Mutational analysis of a minibinder against a DUF3368 protein

The target was a bacterial DUF3368 domain-containing protein.

Target sequence: MPEVVISDSSCLIALTNAGHLGILHKVYGVIITTPEVVAEYGLEVPEWIHVRSPKDSSLTERFSAQVDPGEASAIALAMEIEGSVLILDDWSARRLAADLSLPHTGTVGVLLKAKALGVIPFIAPILNDLERVQFRLSPGIIRASLRLAGE

Starting minibinder sequence: RRAAFTPEEREVLAEMKRHFPPFAEEILREFAALKRDPAAFSFDEAEFFSPEEEEEFDRLLDRFLDAYESQ

Co-folded model of the target and the binder:
């Protein structure tokens, strides 16, 4: 079954700034986000990024005490869509998703999947591009990512 | 690849949980997901990590991968 992917703004911003937003399209096809994420992203989204609000706005309000509004809305939407996977990079958002038993990955996970699917031949150049645009990765995370990719 | 952790992997995870108690459940969930699918790797170090905590986490992550790759 195709995976329903719900992205927060961090991944969209990082990949856009690095010149690699198209990877999301190639890996996942259509992805979903929320109006709050689009507001944080601050740019026009391509047609393959669909914008949806969670039906239960009270969840978004509740989660906003712990995470940013885009993250809160994305997590609230994930609660309503069985089989969805969140793309989250921030610790507080990932912890909330984990406490709610919501599947999630991050920007590095997107790159690892892209390589596994043959969408990109190497993750290393893209990791370099991400560092150039201030998407923070520790030396250890970079090493782990390259090891997992077989580079 | 089986989702079960090997003894060597469990030893490293136990040390991680001891060094990072607020993250213990997250660590287990993330590494369990990694065991099933390497593309599930998605750690971003917590904004709360001091430089010293970051170094220790990175060292333990290297040790986990040493054990993981030895299978």
């Amino acid at each position: 079954m195709p995976e329903v992917v719900i992205s927060d703004s961090s991944c969209l911003i990082a990949l856009t700034n690095a010149g690699h937003l198209g990877i999301l399209h190639k890996v996942y096809g259509v992805i979903i986000t929320t109006p709050e994420v689009v507001a944080e992203y601050g740019l026009e989204v391509p047609e393959w990024i669909h914008v949806r609000s969670p039906k239960d706005s009270s969840l978004t309000e509740r989660f906003s005490a712990q995470v940013d509004p885009g993250e809160a809305s994305a997590i609230a939407l994930a609660m309503e869509i069985e089989g969805s996977v969140l793309i989250l990079d921030d610790w507080s958002a990932r912890r909330l998703a984990a406490d709610l038993s919501l599947p999630h990955t991050g920007t590095v996970g997107v790159l690892l999947k892209a390589k596994a699917l043959g969408v990109i031949p190497f993750i290393a150049p893209i990791l370099n591009d991400l560092e150039r645009v201030q998407f923070r990765l520790s030396p250890g995370i970079i090493r782990a990512s390259l090891r997992l990719a077989g580079e | 690849r089986r989702a079960a952790f090997t003894p060597e992997e469990r030893e490293v995870l136990a040390e991680m949980k001891r060094h990072f108690p607020p993250f213990a459940e997250e660590i287990l969930r993330e590494f369990a997901a990694l065991k099933r699918d390497p593309a599930a790797f998605s750690f971003d170090e917590a904004e709360f990590f001091s430089p010293e905590e970051e170094e220790e986490f990175d060292r333990l992550l290297d040790r986990f991968l040493d054990a993981y790759e030895s299978q």

Every structure and binding outcome described here came from prediction, and none from measurement.

1. In the first round, the binder mutation E30F was predicted to be damaging. E30, on helix 2, had formed a salt bridge with target R94, whereas phenylalanine found no stable partner. Binder E54 also lost its contacts with target R136 and S138. A negative charge appeared to suit this position better than a ring.

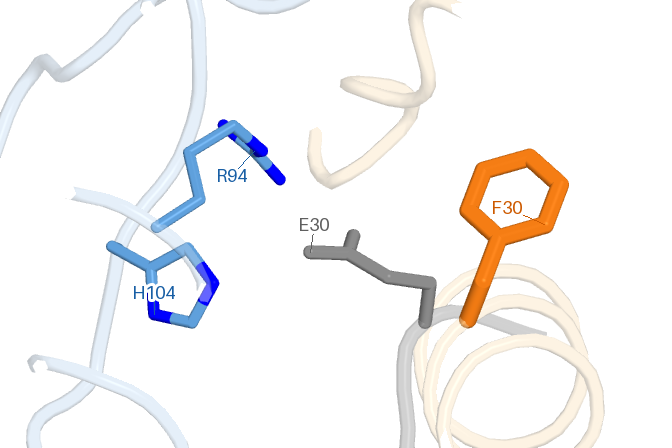
Binder E30F beside target R94 and H104, with the old side chain gray, the new one orange and target residues blue. Here and below, any dashes link polar atoms that lie close in one sampled model; some don't hold up in repeat predictions, and the text doesn't count them.

2. With F41L, the starting design was predicted to bind worse. Loop residue F41 had rested against target I141, A144 and L148. Leucine kept the latter two and added L112 and S145, but both it and binder E45 lost contact with I141. The smaller side chain may have filled this hydrophobic patch less well.

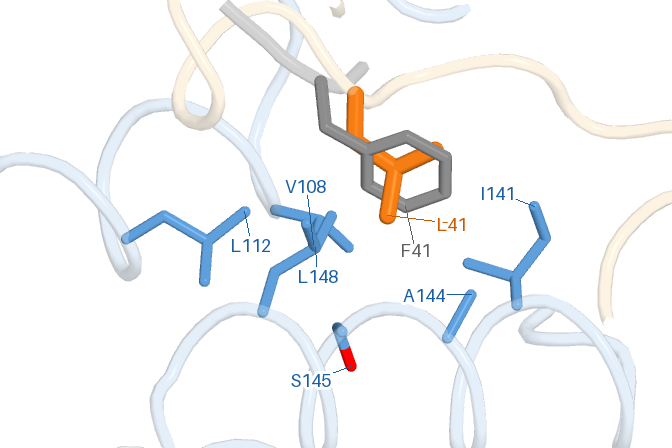
Binder F41L among target V108, L112, I141, A144, S145 and L148.

3. Together, E30Y and E69W were predicted to be severely damaging. The two glutamates had paired with target R94 and R147, respectively, and with aromatics in their place the binder could not be positioned reliably. Lost charge and added bulk were both plausible causes, although neither mutation could be blamed alone.

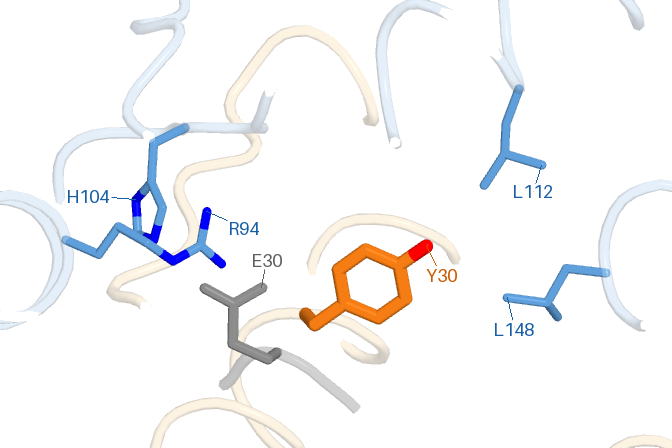
Binder E30Y, laid onto the earlier design's pose, near target R94, H104, L112 and L148.

4. The D62Y variant was predicted to bind far worse than the starting design. From helix 3, D62 had bridged target R143 and R147; the tyrosine variant had no dependable binding arrangement. A bulky, neutral ring was probably a poor replacement for a carboxylate between two arginines.

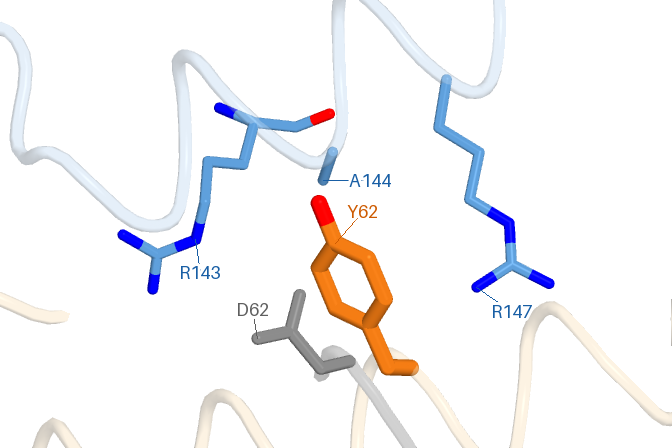
Binder D62Y beside target R143, A144 and R147.

5. The loop mutations F41Y and D44Y were predicted to be tolerated, leaving binding about the same. Y41 exchanged target I141 and A144 for V108 and L112, kept L148, and made a backbone hydrogen bond with G109. Y44, replacing an aspartate that had only grazed the target, engaged target R94, while binder S42 lost its hydrogen bond to that arginine. Gains and losses may have cancelled, and neither mutation was kept.

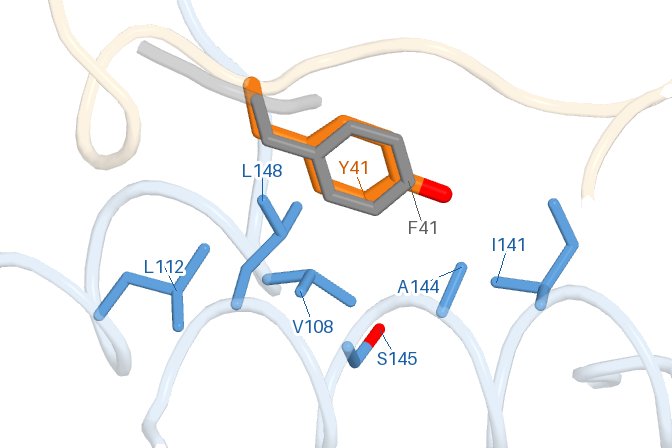
Binder F41Y among target V108, L112, I141, A144, S145 and L148.

6. Worse binding was predicted for F23V. On helix 2, F23 had lain against target W91, but valine made no consistent contact, and binder E54 no longer touched target S138. Valine was probably too short to replace the contact between the two aromatic residues.

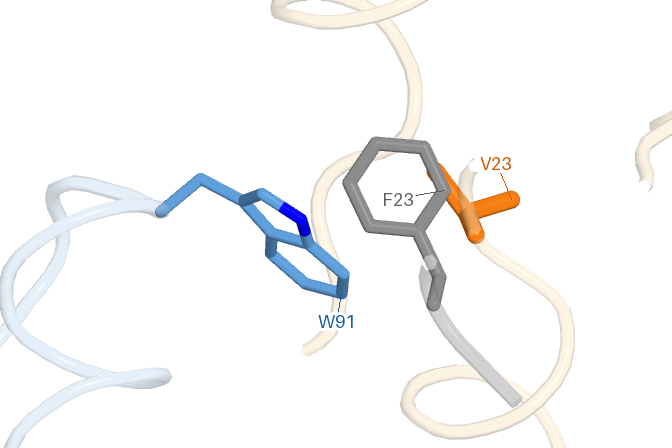
Binder F23V beside target W91.

7. D66A, on helix 3, was predicted to be damaging. A salt bridge to target R147 gave way to a glancing contact, and the bridge between binder E54 and target R136 also disappeared. Although binder D62 and E69 had paired with R147 as well, D66 was apparently not redundant.

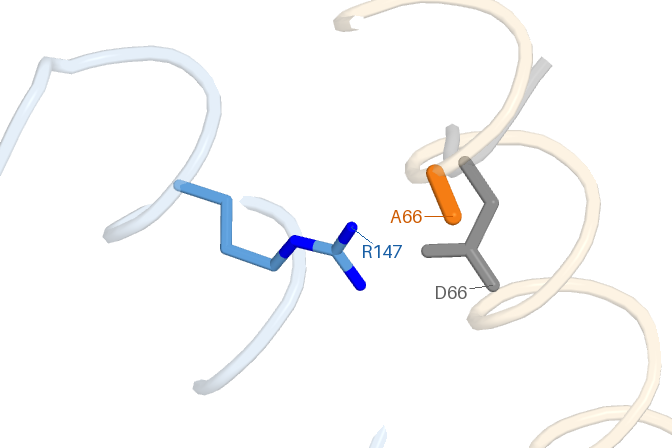
Binder D66A beside target R147.

8. With L61Y, predicted binding was much worse, so the starting sequence remained the best design so far. L61 had sat against target A144, and the variant could not be placed with confidence. The close approach of helix 3 to this small residue may have left too little room for tyrosine.

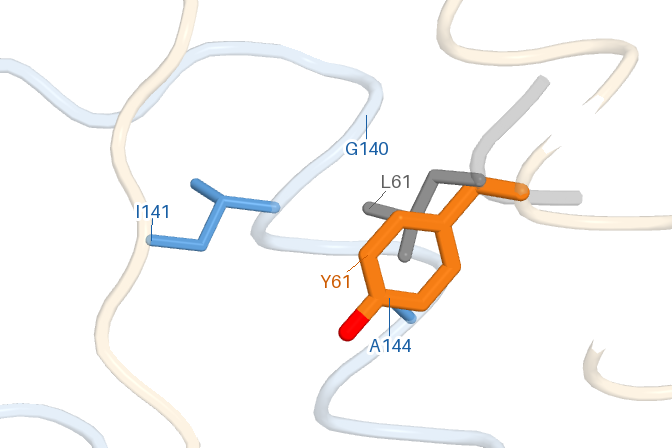
Binder L61Y near target G140, I141 and A144.

9. The pair D44G and E69D was predicted to be advantageous and was carried forward. D69 preserved the salt bridge to target R147, and G44, like the aspartate, only brushed the surface around target D89. Binder I27, F49 and F57 gained contacts with target W91, while binder A39 released target K113 and binder E45 released S138 and I141. Removing a charge near D89, or freeing the loop, may have let the binder settle around W91, but the two mutations were not tested separately.

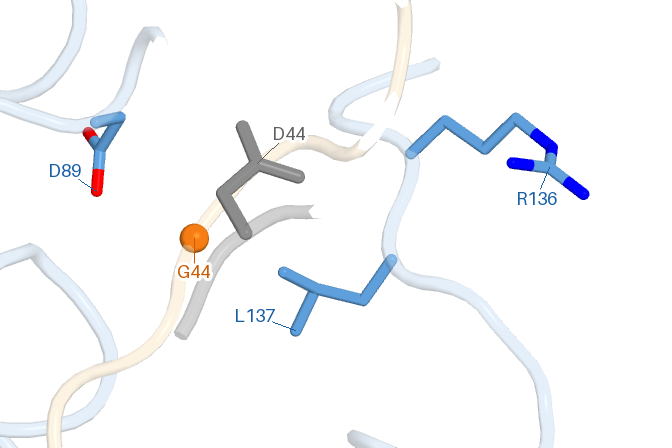
Binder D44G near target D89, R136 and L137.

10. Combining A46I, D62Q and D69Y gave worse predicted binding than the round 9 design. I46 reached target I141, but the salt bridges from D62 to target R143 and from D69 to target R147 were lost, with the neutral replacements instead hydrogen bonding to target G140 or R147. Binder I27 and F49 also left target W91. A new bridge from binder D58 to R143 apparently did not compensate.

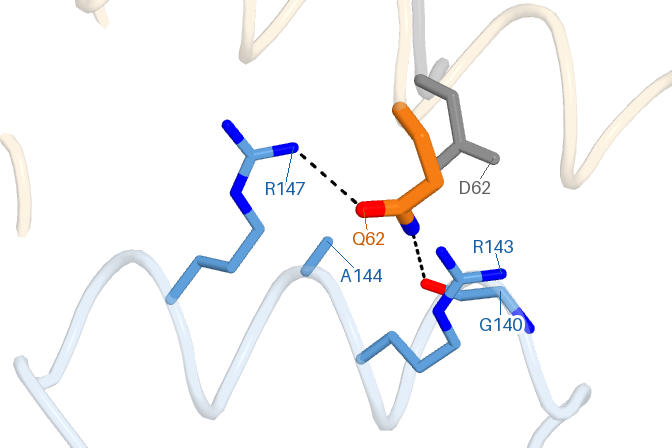
Binder D62Q beside target G140, R143, A144 and R147.

11. F23D was predicted to be damaging. Phenylalanine had by now touched both W91 and R95 of the target, whereas aspartate reached only W91. Binder F43 and F57 lost that tryptophan, although A39 and F41 gained backbone hydrogen bonds elsewhere. Taken with F23V, this suggested a preference for a large hydrophobic side chain here.

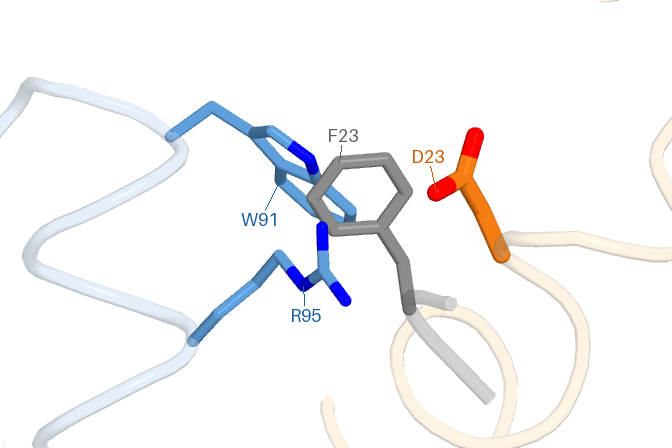
Binder F23D beside target W91 and R95.

12. A variant carrying F49V and D58L was predicted to bind far worse. Valine lost the contact F49 had made with target W91. L58 lay against target G140 and I141 but lacked the aspartate's hydrogen bonds to S138 and the G140 backbone. Binder E30 and S42 also disengaged from target R94. Either mutation, or both, could have caused this wider disruption.

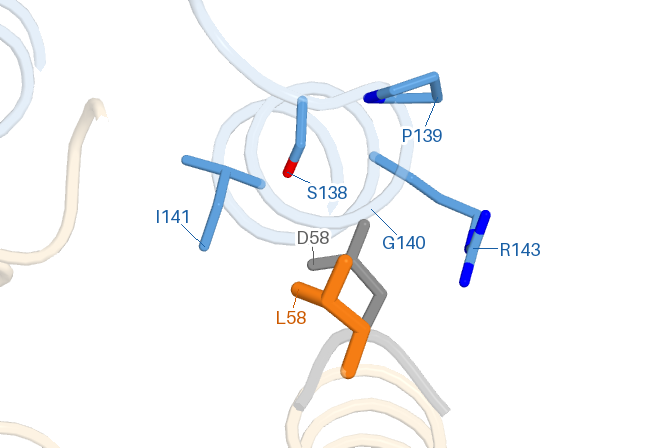
Binder D58L near target S138, P139, G140, I141 and R143.

13. G44N with L61Q was predicted to be damaging. N44 added hydrogen bonds to target R136 and S138, while Q61 traded nonpolar contacts with target I141 and A144 for a hydrogen bond to the G140 backbone. Binder F23 and I27 lost target W91, and binder F41 lost target V108. The new polar contacts seemingly did not repay the lost hydrophobic packing.

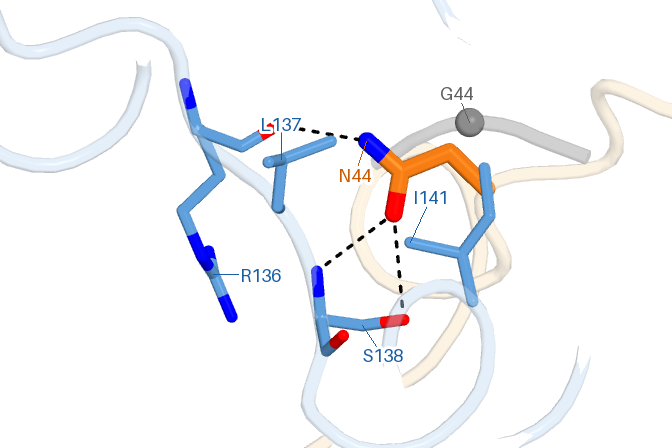
Binder G44N, with the old binder laid onto the new pose, near target R136, L137, S138 and I141.

14. Adding E45G to the round 9 design was predicted to be advantageous, and the variant became the best design so far. E45 had placed its negative charge near target D90. Glycine only skimmed target D89, F135, R136 and L137, and binder I27 lost contact with target W91. The benefit therefore probably came from relieved repulsion, perhaps helped by a more flexible loop.

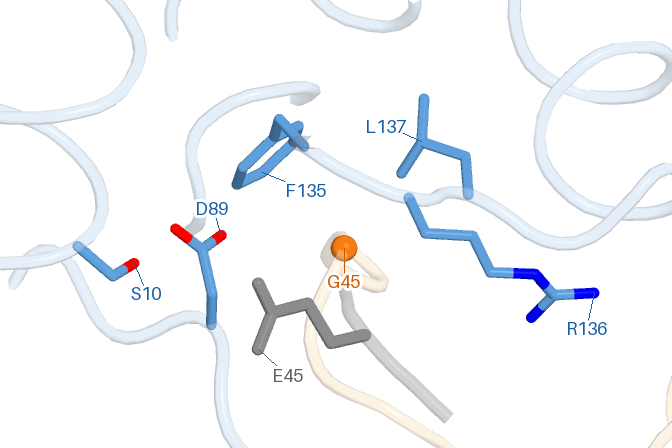
Binder E45G near target S10, D89, F135, R136 and L137.

15. With E26I, A40R and L65M, the design was predicted to bind better, and all three were kept. I26 gave up polar bonds to target R94 and H104 but nestled against W91, R94, R95 and A98. Where alanine had lacked a partner, R40 formed a salt bridge with target E3 and touched V85. M65 retained target A144 and R147 and extended to L148. The backbones of binder A39 and F41 also gained hydrogen bonds to target T105. The contribution of each mutation was not resolved.

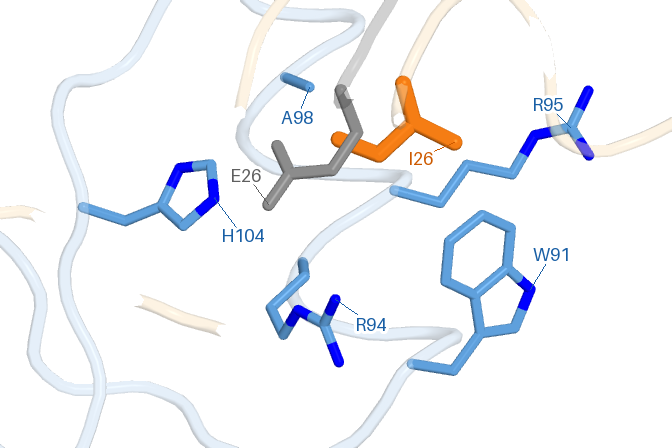
Binder E26I among target W91, R94, R95, A98 and H104.

16. E47S, E53Q and D62E were together predicted to be neutral and were not adopted. Binder positions 47 and 53 had no lasting target contact before or after. E62 kept the salt bridge to target R143 and added one to R147, while binder R29 lost its packing against target A98. Either acid appeared acceptable at position 62.

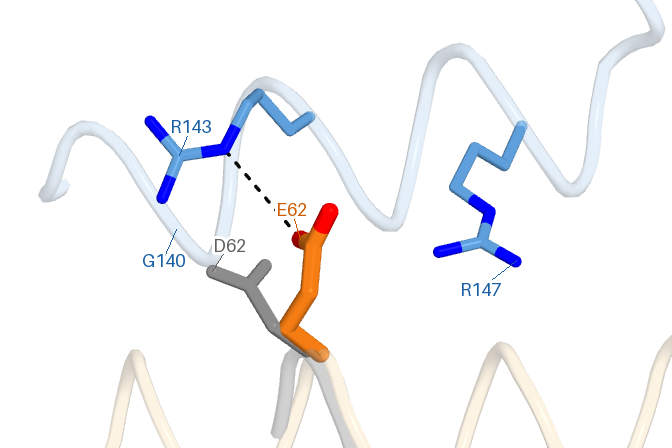
Binder D62E beside target G140, R143 and R147.

The best design overall came from round 15 and carried E26I, A40R, D44G, E45G, L65M and E69D. It was predicted to bind far better than the starting design, with a confidently modelled interface.

Final sequence: RRAAFTPEEREVLAEMKRHFPPFAEIILREFAALKRDPARFSFGGAEFFSPEEEEEFDRLLDRFMDAYDSQ

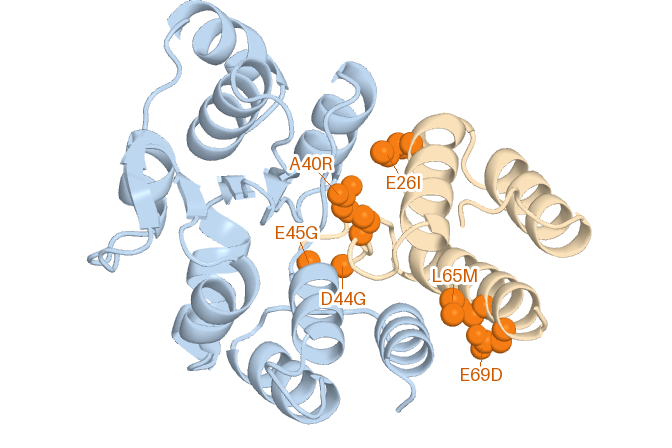
The final complex, with the target pale blue, the binder pale orange and side chains that differ from the start shown as orange spheres.

For this target, the predictions favored two hydrophobic contact areas supported by complementary charges. Binder F23, I26 and F48 covered target W91, while an aromatic residue at 41, leucine at 61 and methionine at 65 met the surface around target L112, I141, A144 and L148. Acidic binder residues at 30, 54, 62, 66 and 69 paired with target R94, R136, R143 and R147, and binder D58 hydrogen bonded to target S138 and G140. The favored loop had arginine at 40 facing target E3, backbone hydrogen bonds to target T105, G106 and G109, and glycines at 44 and 45, although several of these choices were tested only in combination. The predictions disfavored negative charge near target D89 and D90, smaller side chains at binder positions 23 and 41, bulky or polar replacements at 61, and loss of the acids facing the target's arginines.